Nanobody variants against the endoribonuclease GhoS

The target was the endoribonuclease GhoS from Gammaproteobacteria.

Target sequence: MSSGEIARYVVTVKVHEDSLTELNEINNHLTRGGFLLTMTDGDGDGNLHELGTHTYGLVSTLSEDEVKALATGLVESATGKEPQVEVTSWENWQKQQQ

Starting nanobody, numbered sequentially along the chain: EVQLLESGGGEVQPGGSLRLSCAASGFISNIVLKSWYRQAPGKQREWVSTIYLLGGTAYAESVKGRFTISRDNAKNTLYLQMSSLRAEDTAVYYCATISLEYDDDGPYLERYWGQGTLVTVKP

All structures and effects on binding described here were computed by a structure prediction model, so they are presumably sensible guesses but not measurements.

The first mutant, L109W in the nanobody's CDR3, was disfavored by the calculation, and the starting design remained the incumbent. L109 had rested against target G33, whereas the tryptophan version could not be placed reliably on GhoS. A helical glycine leaves a shallow patch of exposed backbone, which may have had room for leucine but not for an indole ring.

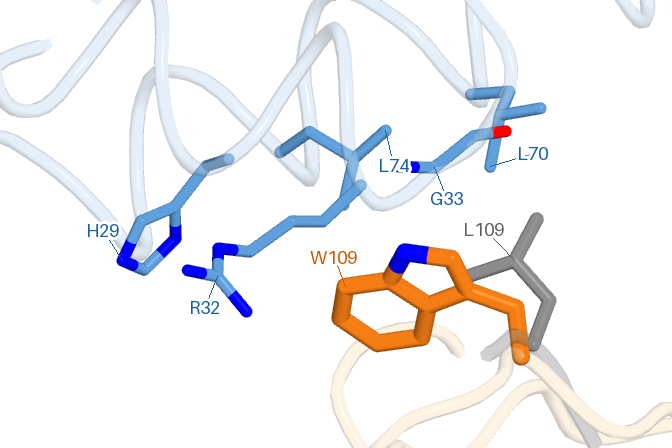
L109W overlaid on the earlier pose near target R32, G33 and L74, with the old side chain in gray, the new one in orange and target residues in blue. Throughout, dashed lines are the polar contacts of just the one model drawn; some don't hold up in repeat predictions, and the text doesn't count them.

V32H, in CDR1, gave a large predicted loss. The valine had sat against G73 and L74 on a target helix, and with histidine no dependable binding arrangement emerged. A compact hydrocarbon side chain probably suited this nonpolar surface better than a larger, more polar ring.

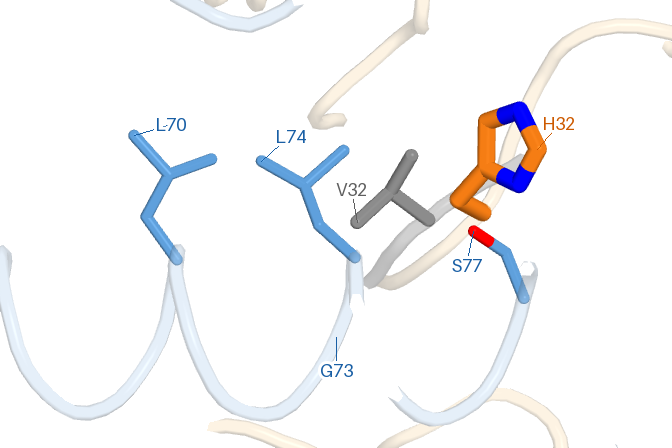
V32H overlaid on the earlier pose, with target L70, G73, L74 and S77.

The CDR3 replacement I98L was a predicted loss. I98 had only grazed target L70, yet its isomer left the placement of the nanobody uncertain. So faint a contact did not explain the result, although isoleucine's branching near the backbone may have helped shape the base of the loop.

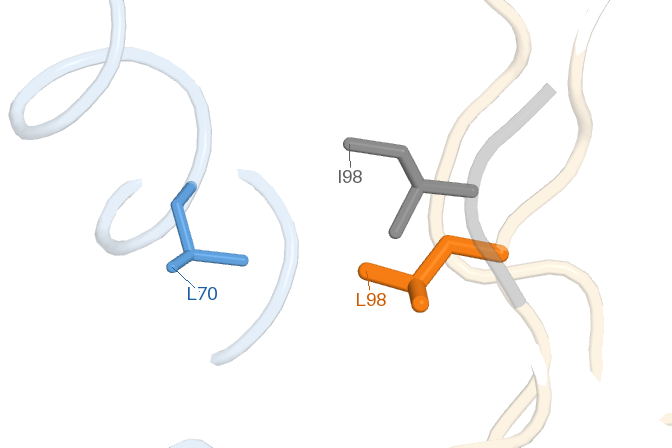
I98L beside target L70.

L54D/G106L, spanning CDR2 and CDR3, came out about level with the incumbent and was not kept. L54 had made a backbone hydrogen bond to target E76 and lain against E76, K81 and E82. The mutant was modelled in a different orientation, with D54 forming a salt bridge to target R32, while binder position 106 had no consistent contact before or after. The tie therefore compared different ways of binding and did not show that aspartate could fill the leucine's role.

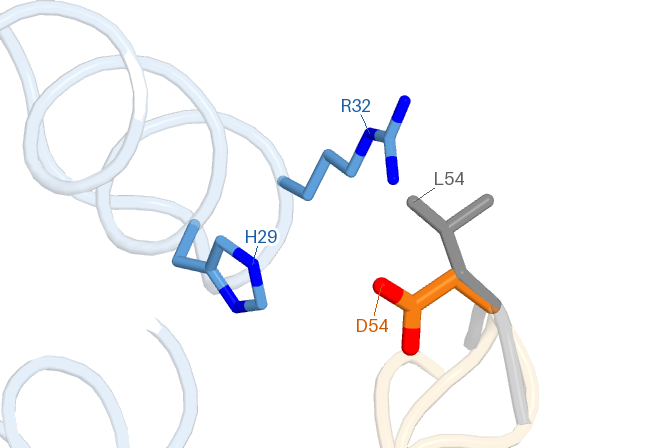
L54D with target H29 and R32, the old binder overlaid on the new pose.

The calculation disfavored L33T/T50I, a pair of replacements in CDR1 and CDR2. In the incumbent, L33 had brushed target A69 and L70, and T50 had leaned on A69. The mutant had no well-defined position on the target. A smaller, more polar residue at 33 or a bulkier one at 50 could have upset the fit around A69, but the effects could not be separated.

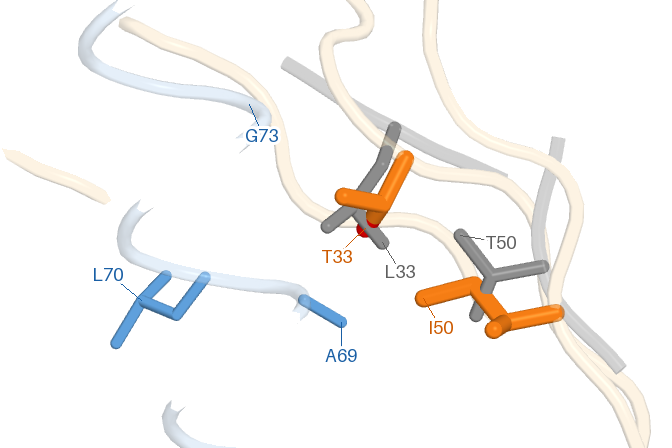
L33T/T50I with target A69, L70 and G73.

L54P, in CDR2, produced a predicted loss. The leucine had joined a backbone hydrogen bond to target E76 with contacts along E76, K81 and E82, and the proline version yielded no trustworthy complex. Proline lacks an amide hydrogen and restricts the backbone, so it plausibly disturbed that bond while also offering less reach.

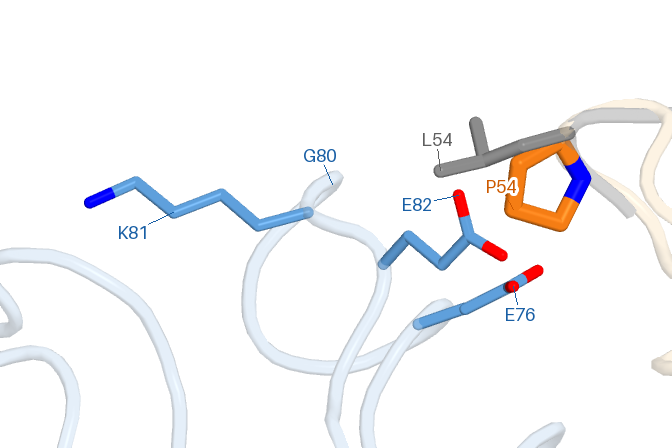
L54P overlaid on the earlier pose, with target E76, G80, K81 and E82.

L100M/P107N, both in CDR3, was favored by the calculation and became the incumbent. L100 had contacted target H29, and M100 reached both H29 and R32. N107 lay against target R32, as the proline had. Flexible methionine may have followed the helix surface more closely, or removing proline may have relaxed the loop, but neither replacement could be credited alone.

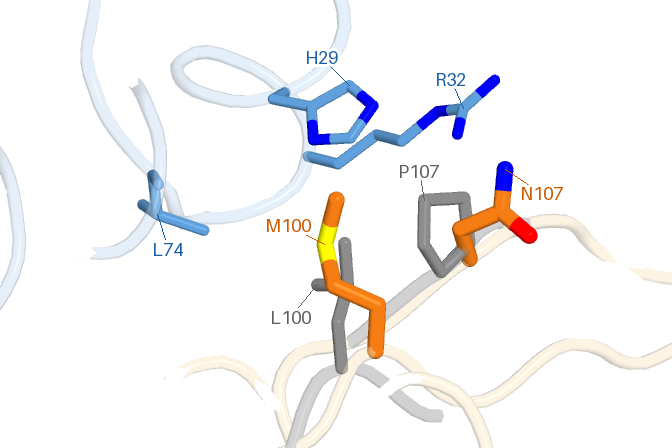
L100M/P107N with target H29 and R32.

On this new background, Y52V in CDR2 brought a large predicted loss. The tyrosine had covered target A69, T72, G73 and E76, and with valine the nanobody found no convincing seat. The small alanine and glycine leave a fairly flat helical face, which an aromatic ring could span and a short, branched side chain presumably could not.

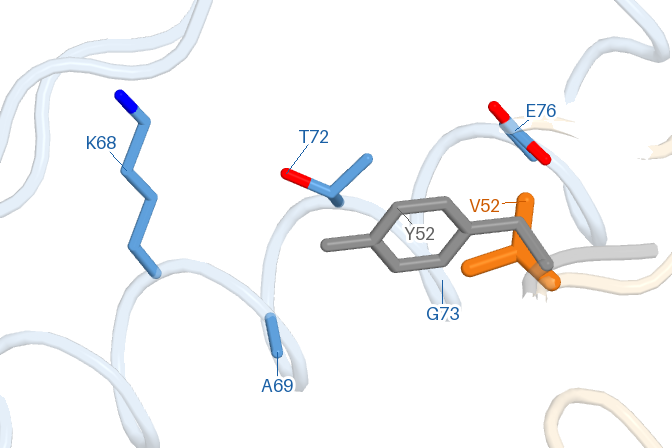
Y52V overlaid on the earlier pose, with target A69, T72, G73 and E76.

L33N, in CDR1, was disfavored by the calculation. The leucine had made only glancing contact with target A69, L70 and G73, while the asparagine formed a hydrogen bond to the backbone of A69. That bond may not have repaid the cost of stripping water from an amide in nonpolar surroundings, especially as helical backbone groups usually have partners already.

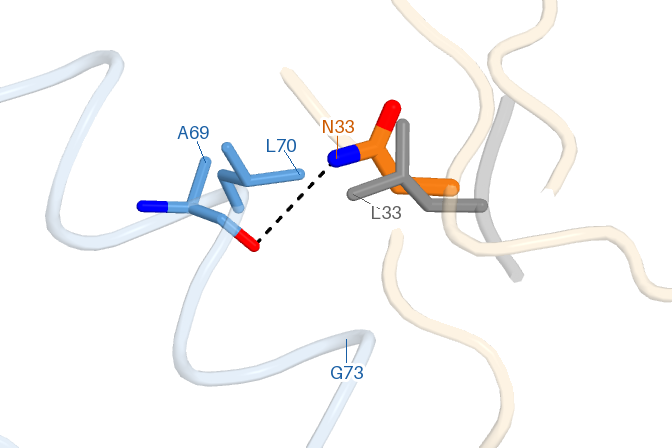
L33N with target A69, L70 and G73.

N107G, in CDR3, gave a predicted gain and was carried forward with M100 as the incumbent. N107 had pressed against target R32, whereas glycine hardly reached it. Added contact was thus not the explanation. Glycine's wider range of backbone angles may have let the loop settle with less strain.

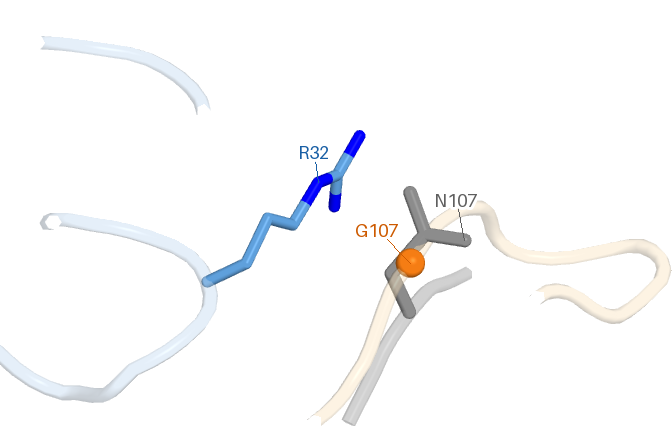
N107G beside target R32.

The mutant L54W/L109G, in CDR2 and CDR3, was strongly disfavored by the calculation. In the incumbent, L54 had its backbone hydrogen bond to target E76 and lay along E76 and K81, while L109 met target G33 and L74. The mutant could not be positioned with any certainty. Crowding at 54, the missing side chain at 109, or both could have been responsible.

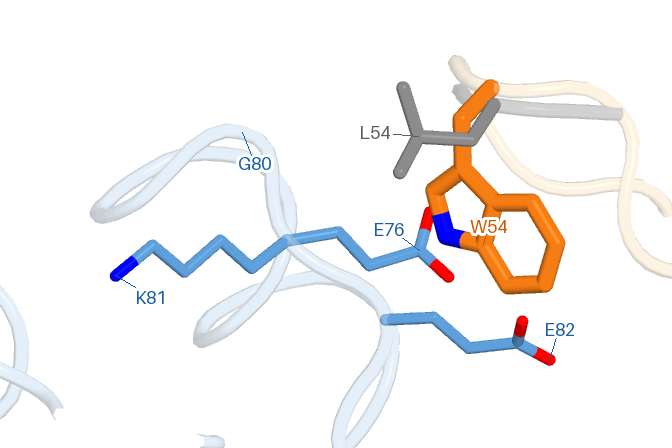
L54W overlaid on the earlier pose, with target E76, G80, K81 and E82.

V32Q/Y102T, in CDR1 and CDR3, led to a large predicted loss. V32 had fitted against target G73 and L74, Y102 had merely skimmed target H29, and the mutant gave no reliable complex. The resemblance to V32H suggested that a larger polar residue at 32 was again the difficulty, though Y102T may have contributed.

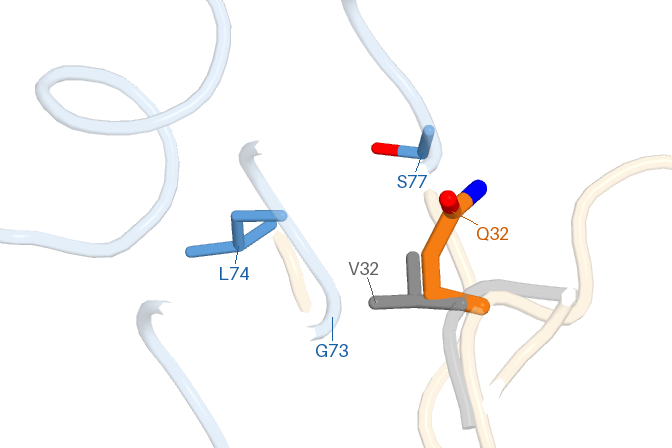
V32Q overlaid on the earlier pose, with target G73, L74 and S77.

M100L, which restored the starting residue at this CDR3 position, made essentially no predicted difference, and the incumbent kept methionine. Leucine now contacted both target H29 and R32, just as methionine had. Elsewhere, binder L33 gained contact with target A69 and binder Y102 with target R32, while binder Y52 lost target G73 and binder L109 lost target L74. With G107 present, either hydrophobic residue appeared to serve. This hinted that the earlier paired gain owed more to position 107, although the backgrounds differed.

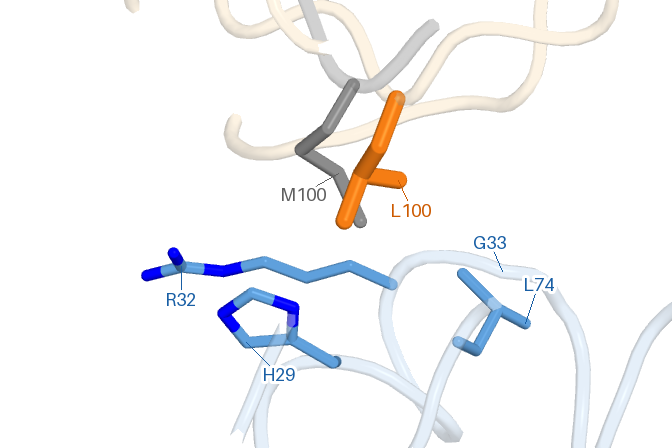
M100L with target H29, R32, G33 and L74.

For L109F, in CDR3, the result was a large predicted loss. Phenylalanine retained the leucine's contacts with target G33 and L74 and added L70, so the contacts alone did not account for it. Taken with L109W, the outcome suggested that a rigid aromatic ring fitted this spot poorly even when it touched more of the target.

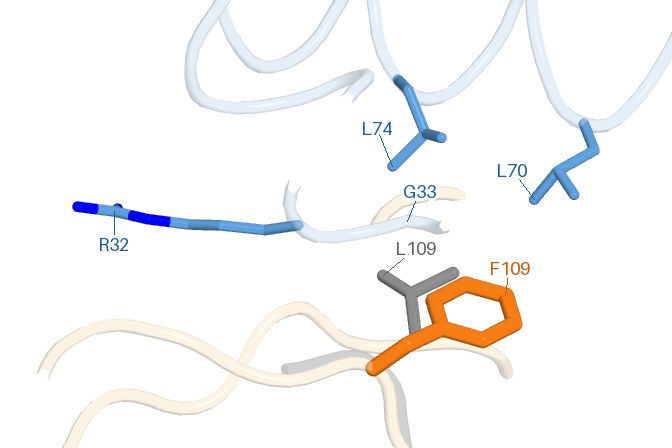
L109F with target R32, G33, L70 and L74.

The CDR2 replacement Y52F was favored by the calculation and joined M100 and G107 in the incumbent. The ring stayed on target A69, T72 and G73, but the tyrosine's contact with E76 disappeared. Set beside Y52V, this pointed to the ring as the useful part. The hydroxyl may have been awkwardly placed or costly to shield from water.

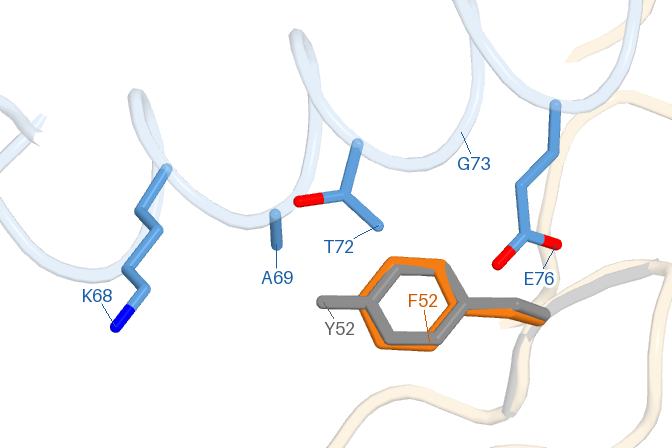
Y52F with target A69, T72, G73 and E76.

Y102E, in CDR3, was neutral in the calculation and was not adopted. Y102 had been at the edge of contact with target H29 and R32, and the glutamate made no lasting contact, despite the positive charge of R32. The position probably lay too far toward solvent for this change to matter.

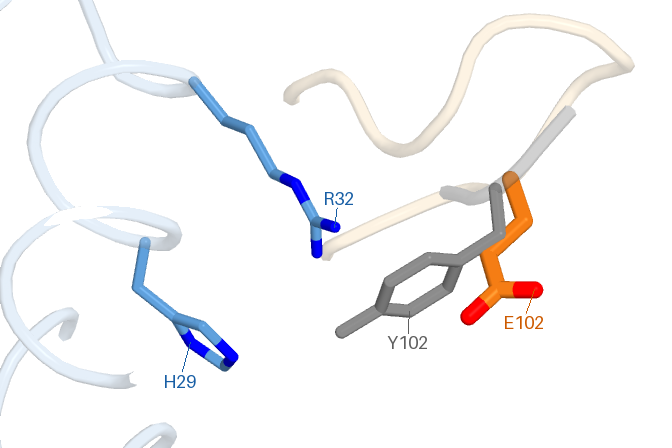
Y102E with target H29 and R32.

The best design overall was Y52F/L100M/P107G relative to the start, a large predicted gain with a confidently modelled interface.

Final sequence: EVQLLESGGGEVQPGGSLRLSCAASGFISNIVLKSWYRQAPGKQREWVSTIFLLGGTAYAESVKGRFTISRDNAKNTLYLQMSSLRAEDTAVYYCATISMEYDDDGGYLERYWGQGTLVTVKP

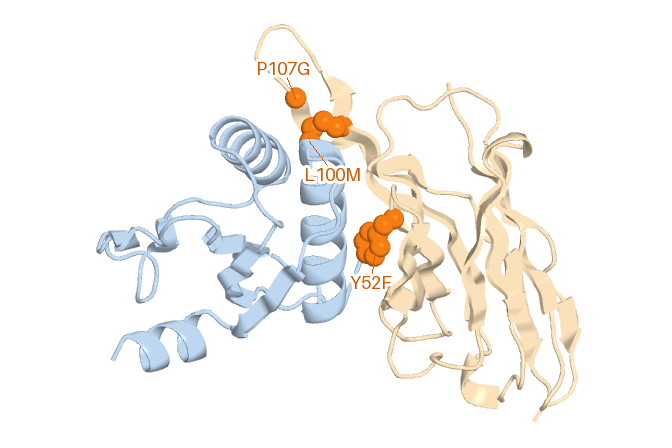
The whole final complex, with GhoS in pale blue, the nanobody in pale orange and the side chains that differ from the start as orange spheres.

The predictions favored a binder that covered the small helical residues of GhoS with closely sized nonpolar side chains. These were a compact valine at binder position 32 against target G73 and L74, an aromatic ring at 52, preferably phenylalanine, across target A69, T72 and G73, and leucine at 109 against target G33 and L74. Binder L54 supplied a backbone hydrogen bond to target E76 and lay along E76, K81 and E82, while binder T50 rested on target A69. Near target H29 and R32, the calculation accepted methionine or leucine at binder position 100 and preferred glycine to asparagine at 107.

The framework also took part, although these positions were never varied. Binder Y37 hydrogen-bonded to target E66, binder Q44 did so to the backbone of target S3, and binder W47 lay against target D65 and E66.

The predictions argued against larger polar residues at binder position 32, asparagine at 33, shrinking 52 to valine, proline at 54, leucine at 98 and aromatic rings at 109. An extra hydrogen bond or contact did not ensure a predicted gain, and the fit of each side chain appeared to count for more.